The target is a thioesterase domain-containing protein: MEIKPETFKATLPVQIRFNDIDALGHINNNVYFSFFDLGKTNYFEVIKPASVSWIEGMIVLAHIDVDFFSPIYYKEKIVVDTKITKLGDKSGVFLQQIRSVKNDEVKCRCESVFVTYDADTQSSMRIPDVWRSVISKYEGVEL

The starting binder is a nanobody, numbered sequentially along its chain: DVQLQASGGGSVQAGGSLRLSCVASQNIDSFLSMGWYRQVPGSQRERVALIFEGSTYYAGSVEGRFTISRDNAKNSIYLQMNNLKPEDSAVYYCRAQKNGIYWGQGTQVTVSS

Computed backbone of the complex, before any changes:
């Protein structure tokens, strides 16, 4: 299978736990989503300027699309790579992957749509201008 | 923000040795990874050696001949290249990852047969 090359700046090592493993020695499917969530949290922490407060918990996922390329085994050293590829008015797109450190093999790739959400009004909200600027600067493209 | 200075390249006959050095502008203790990449004109950069979470990883073509090492006190990594072959000729780049990816200037390695 040919996997489209992608360049990522934000990378988070993740720890596979013994209880994450099924009877065949592979990580359980639900654990992948846990790792992707950690990658999103890490992404915002990495790009956050000291003078800007993130609205943590203000993102809800509207869509997730995942491709599984090869199984992940207990002893593998893996990372989650995360970037934002698109920003709309109230939404954006994460592209993420789980990658083996040994050979840079991409094990799994995830594209997800997020919506910025205002918990006080219980409705979607515009992506704050400062966050749009921070994300675009980090990714090095106008989004 | 992070600046990397690579040095130690040169010309050597096949079978010879070279040692590359890369000095970071800041403390490397907190870096996620550091490593060496190389590029031949017309090709993409390829990973040669990596230090990640205290472990080292090598491309198959250099395993057993090259050794990556780290000296935190000098904010440096090194690549000891032994038994050099003409196919090792390339521009070698130091790479670090922290909150982003940073590259050093290349240093040319030329191995003549």
């Amino acid at each position: 299978m040919e996997i489209k090359p992608e360049t990522f700046k934000a990378t988070l090592p993740v720890q596979i736990r013994f209880n994450d493993i099924d009877a065949l020695g592979h990580i359980n499917n639900n654990v992948y989503f846990s790792f992707f969530d950690l990658g999103k949290t890490n992404y915002f922490e990495v790009i956050k300027p000291a003078s800007v407060s993130w609205i943590e918990g203000m993102i809800v996922l509207a869509h997730i699309d995942v491709d599984f390329f090869s199984p992940i085994y207990y002893k593998e050293k893996i990372v989650v790579d995360t970037k934002i590829t698109k920003l709309g008015d109230k939404s954006g797109v994460f592209l993420q992957q789980i990658r083996s450190v040994k050979n840079d093999e991409v094990k799994c790739r995830c594209e997800s749509v997020f919506v910025t959400y205002d918990a006080d009004t219980q409705s979607s909200m515009r992506i704050p201008d400062v966050w749009r600027s921070v994300i675009s600067k980090y990714e090095g493209v106008e989004l | 923000d992070v600046q990397l200075q690579a040095s130690g390249g040169g010309s050597v006959q096949a079978g010879g040795s070279l040692r590359l050095s890369c000095v970071a502008s800041q403390n490397i203790d907190s870096f996620l990874s550091m490593g060496w990449y190389r590029q031949v004109p017309g090709s993409q950069r390829e990973r040669v050696a990596l230090i990640f979470e205290g472990s080292t990883y090598y491309a198959g073509s250099v395993e057993g001949r090259f050794t990556i090492s780290r000296d935190n006190a000098k904010n440096s990594i090194y690549l000891q290249m032994n038994n050099l072959k003409p196919e090792d000729s390339a521009v070698y780049y130091c790479r670090a990852q922290k909150n982003g990816i940073y590259w050093g200037q290349g240093t040319q390695v030329t191995v003549s047969s």

All structures, and the effect of every edit, are computed predictions rather than measurements.

The first mutant combines L32F, F52D, Y57W and G100L, and the modelled interface deteriorates sharply. In the starting binder, Phe52 of CDR2 rests against target Pro13, Lys77, Val79 and Val101, while Tyr57 lies on target Val101 and Lys102. Leu32 of CDR1 meets target Thr11 and Pro13, and Gly100 of CDR3 grazes target Lys9 and Tyr138. The mutant cannot be placed reliably, so its contacts are unknown. Aspartate probably suits the largely nonpolar patch under Phe52 poorly, though the three enlarged side chains may share the blame.

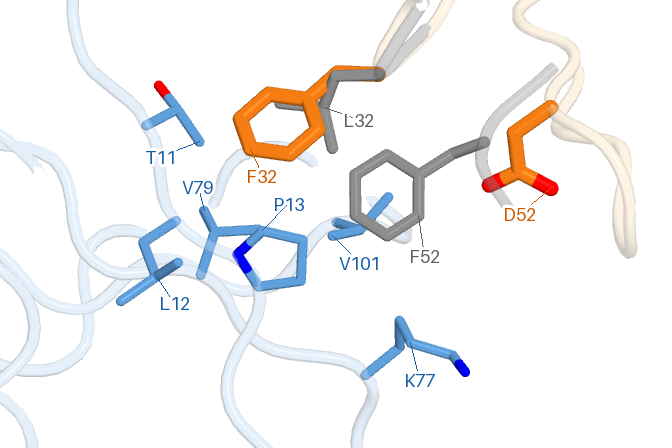
F52D and L32F are overlaid on the starting pose, with old side chains gray, new ones orange, and target Thr11, Pro13, Lys77, Val79 and Val101 in blue. Throughout, dashed lines are the polar contacts of just the one model drawn; the text goes by what most predictions agree on, which may be fewer bonds.

Together, L50Y, F52V and Y57E are expected to hurt greatly. Binder Leu50 originally just brushes target Val101, beside the two aromatic rings of CDR2. No dependable arrangement emerges after the edits, perhaps because a small valine and a charged glutamate cannot cover the surface those rings did.

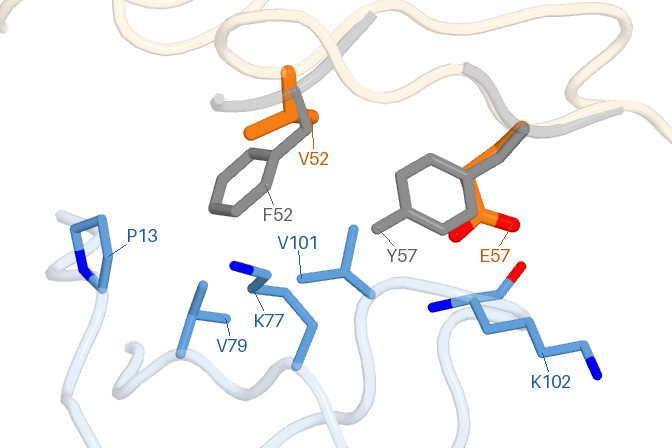
F52V and Y57E are superimposed on the starting pose beside target Pro13, Lys77, Val79, Val101 and Lys102.

The mutant with F52R, E53I and I101Y is computed to be strongly unfavorable. Beforehand, binder Glu53 touches target Pro13 and forms a salt bridge with Lys77, while binder Ile101 leans on target Lys9. The new geometry is uncertain, but removing an acid and adding an arginine near Lys77 could turn attraction into repulsion.

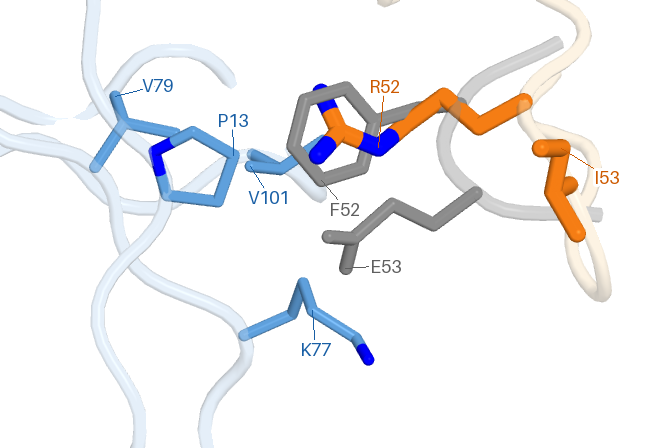
F52R and E53I appear on the starting pose with target Pro13, Lys77, Val79 and Val101.

With F31L, G54D, K98R and G100T, the modelled interface becomes far worse. Binder Phe31, Gly54 and Lys98 have no persistent partner on the target, and Gly100 hardly reaches it. The old contacts therefore offer little explanation, and the mutant has no trustworthy placement. A change in loop shape on replacing two flexible glycines is one possibility.

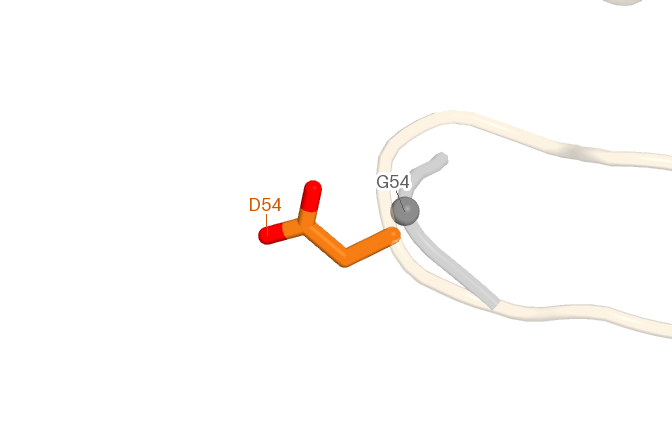
G54D is laid onto the starting pose, with no target residue near enough to draw.

G100K with I101V is expected to hurt substantially. Both CDR3 positions start beside target Lys9. Although the mutant's position is unresolved, the added lysine may repel that residue, and valine offers less surface than isoleucine to its hydrocarbon stem. The starting sequence remains the working design.

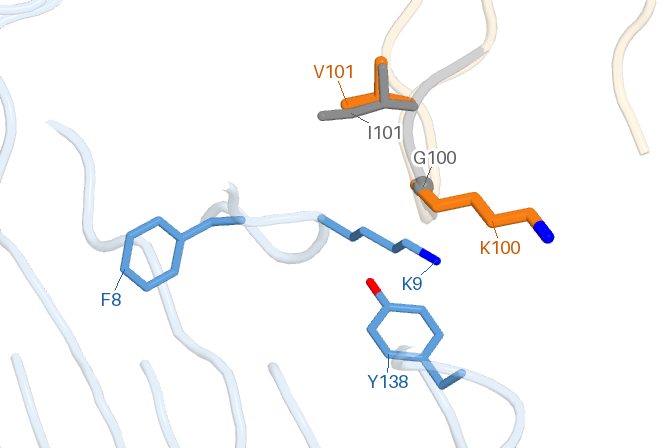
I101V and G100K are set on the starting pose near target Phe8, Lys9 and Tyr138.

L32I with G100D is computed to be favorable, and this mutant becomes the working design. Binder Ile32 keeps leucine's contacts with Thr11 and Pro13 on a target strand. Where glycine made only a glancing contact, Asp100 now lies against target Lys9 and forms a salt bridge with it. That charge pair is a plausible source of the gain, but its effect is not separated from that of isoleucine.

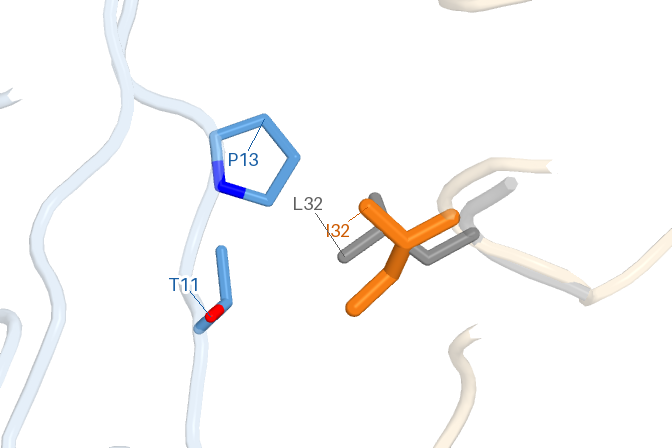
L32I is shown beside target Thr11 and Pro13.

When G54D and Q97H are added, the modelled interface deteriorates severely, and the pair is set aside. In the working design, Gln97 of CDR3 hydrogen-bonds to target Thr11 and the backbone of Lys9, whereas Gly54 makes no lasting contact. The mutant yields no credible complex, leaving open whether the loss comes from those bonds or from a change within the binder.

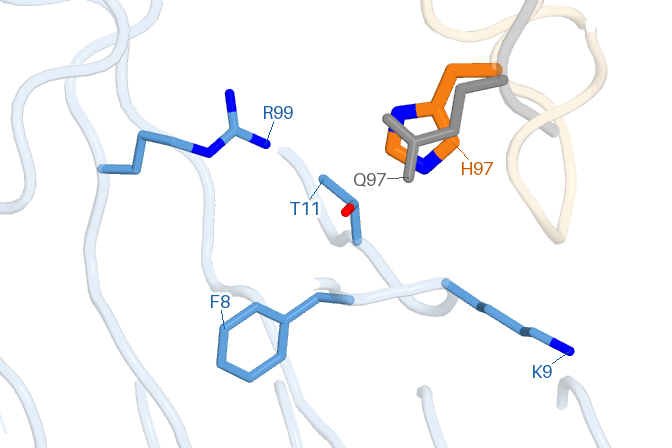
Q97H is overlaid on the working design's pose among target Phe8, Lys9, Thr11 and Arg99.

The combination of M34I, E53Q, G54D and Q97H is expected to help, and all four edits enter the working design. Binder His97 preserves both of glutamine's hydrogen bonds and adds packing against target Thr11. Gln53 exchanges the salt bridge to target Lys77 for a hydrogen bond, while binder positions 34 and 54 have no stable target contact before or after. Only M34I and E53Q distinguish this mutant from the preceding one, so one or both must reverse the outcome. The contacts do not show how, but the value of an edit evidently depends on the sequence around it.

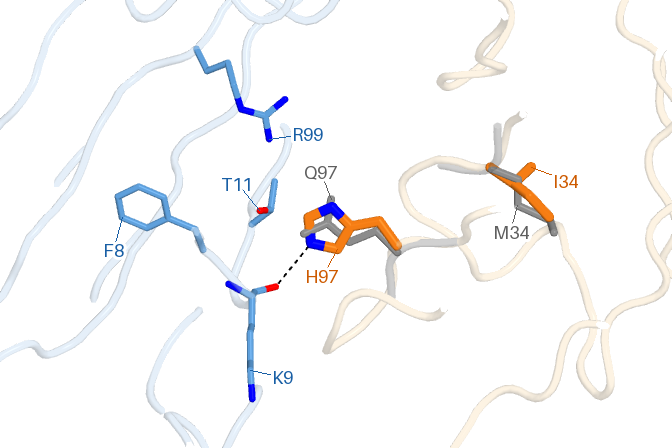
Q97H and M34I are drawn with target Phe8, Lys9, Thr11 and Arg99.

A mutant bearing I32T and S55T is computed to be highly unfavorable. Binder Thr32 still meets target Pro13 but loses isoleucine's contact with Thr11, and position 55 only skims target Lys77 with either residue. Elsewhere, the hydrogen bonds from binder Gln53 to Lys77 and from binder His97 to Thr11 disappear, although binder Asn99 gains contact with target Val46. The smaller, more polar side chain at 32 may let the binder shift out of alignment.

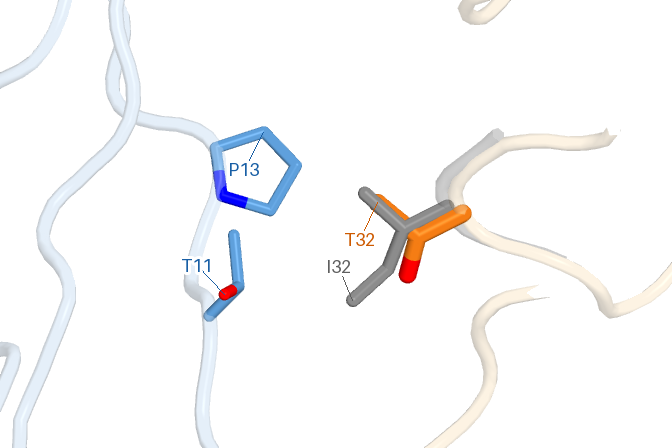
I32T is shown next to target Thr11 and Pro13.

L50I, Y57P and D100K together are expected to do considerable harm. They alter a residue at the edge of target Val101, remove the ring that covers Val101 and Lys102, and reverse the charge paired with target Lys9. With no reliable model of the new contacts, lost packing, repulsion and proline's constraint on the backbone are all possible causes.

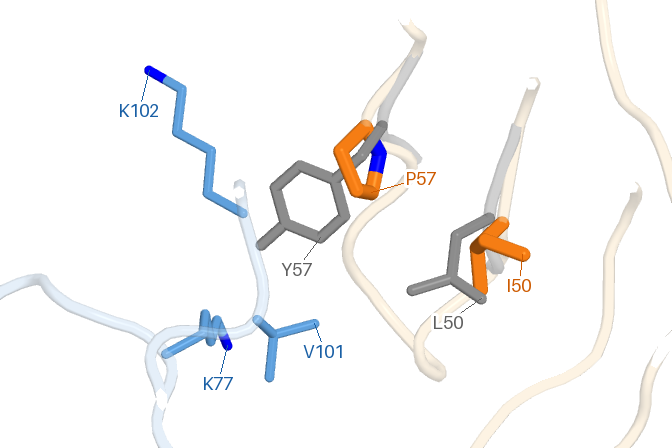
Y57P and L50I are superimposed on the working design's pose near target Lys77, Val101 and Lys102.

Restoring two starting residues through I32L and D100G makes the modelled interface much worse. The binder no longer settles in a definite position. Glycine cannot form the salt bridge to target Lys9, and leucine may fit target Thr11 and Pro13 differently from isoleucine. The pair adopted earlier thus still matters in the current sequence.

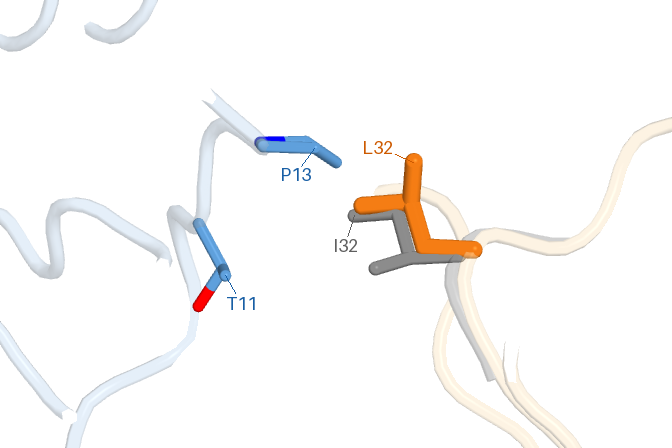
I32L is placed on the working design's pose beside target Thr11 and Pro13.

The set F52K, N99D, D100E and I101V is computed to be very unfavorable. In the working design, binder Asn99 makes a backbone hydrogen bond to target Tyr138, Asp100 pairs with target Lys9, and Ile101 lightly touches target Phe8. The mutant's contacts cannot be assigned. Its most drastic change puts a lysine in place of Phe52, on nonpolar surface next to target Lys77, so the result says little about the milder CDR3 edits.

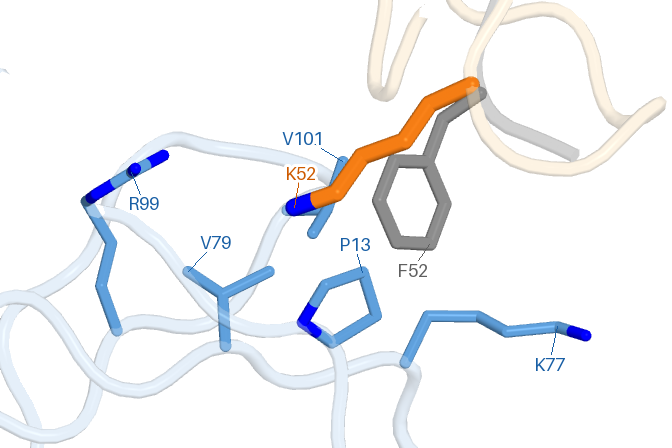
F52K is overlaid on the working design's pose with target Pro13, Lys77, Val79, Arg99 and Val101.

Pairing Y57F with H97N is expected to hurt badly. No convincing complex is predicted, even though phenylalanine retains a ring that could cover target Val101 and Lys102. Asparagine may be too short to reproduce histidine's bonds to target Lys9 and Thr11, but a role for the tyrosine hydroxyl cannot be excluded.

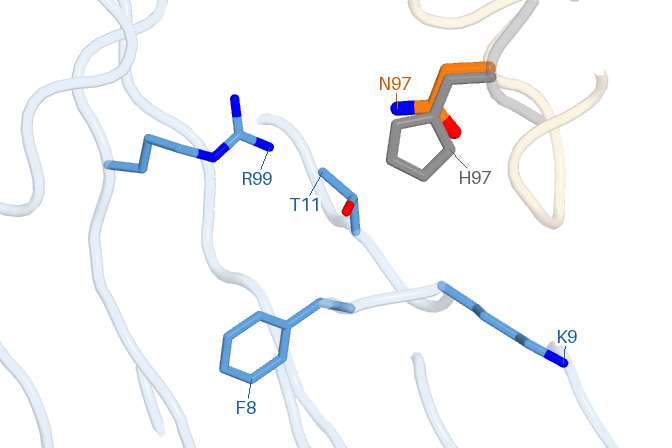
H97N is laid onto the working design's pose near target Phe8, Lys9, Thr11 and Arg99.

Under I32L, I34M, Q53E and H97Q, the modelled interface deteriorates steeply. These reversions change the residues facing target Lys9, Thr11, Pro13 and Lys77, and leave the binder's placement in doubt. The starting residues once made similar contacts, so the reason is unclear. Only G54D and G100D remain from the accepted edits, suggesting that the acid opposite Lys9 is not sufficient without the others.

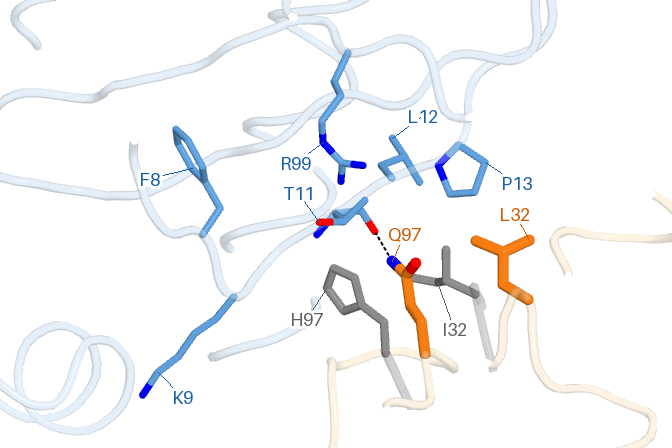
H97Q and I32L are shown with target Phe8, Lys9, Thr11, Leu12, Pro13 and Arg99.

With F31L, S33D and T56A, the modelled interface improves, and the edits are kept. None of these binder positions holds a steady contact with the target before or after, so direct interactions do not explain the gain. They flank Ile32 and Tyr57 and might influence how the loops present those side chains.

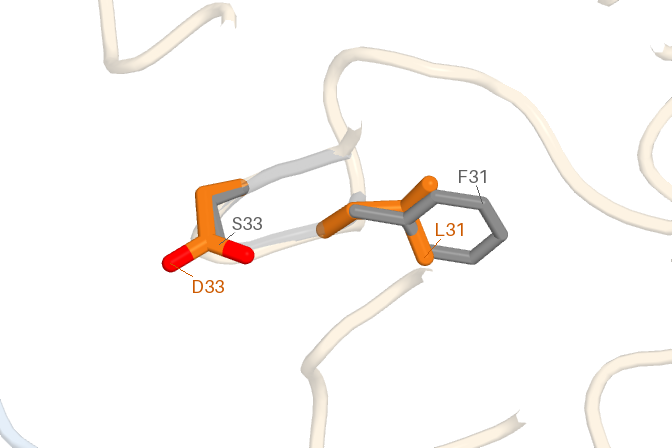
F31L and S33D are shown with no target residue close enough to include.

This mutant is the best design overall, with a confidently predicted interface that is computed to be far more favorable than the starting one. It carries F31L, L32I, S33D, M34I, E53Q, G54D, T56A, Q97H and G100D: DVQLQASGGGSVQAGGSLRLSCVASQNIDSLIDIGWYRQVPGSQRERVALIFQDSAYYAGSVEGRFTISRDNAKNSIYLQMNNLKPEDSAVYYCRAHKNDIYWGQGTQVTVSS

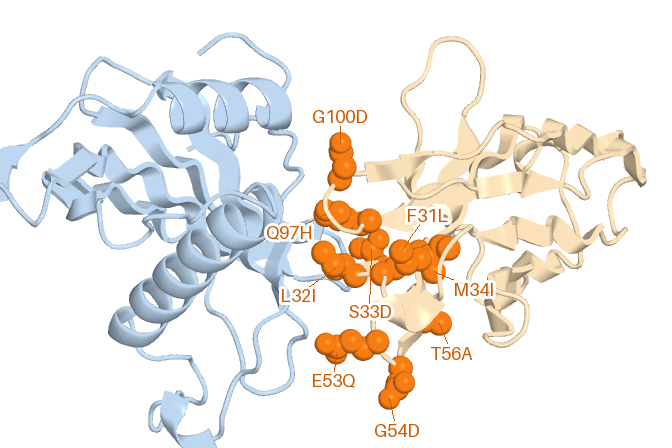
The whole final complex shows the target in pale blue and the binder in pale orange, with side chains that differ from the start as orange spheres.

The predictions favor a binder that covers this target's nonpolar surface and supplies polar partners around it. Phe52 spans target Pro13, Lys77, Val79 and Val101, Tyr57 lies over target Val101 and Lys102, and the branched, nonpolar Ile32 fits against target Thr11 and Pro13. In CDR3, the preferred combination is an aspartate at 100 for target Lys9 and a histidine at 97 that hydrogen-bonds to both the Lys9 backbone and Thr11, alongside the backbone bond between Asn99 and target Tyr138. Gln53 gives target Lys77 a neutral hydrogen-bonding partner. Framework Arg47, never edited, bonds to the backbone of target Val101 and Lys102 and forms a salt bridge with Asp104.

The predictions disfavor mutants with a charged or small residue at binder position 52, a replacement for Tyr57, a lysine at 100, a threonine at 32 or an asparagine at 97, although each was tested only alongside other edits. They also favor keeping the accepted edits together, including those away from the contact surface, since the same substitution can fare very differently in another background.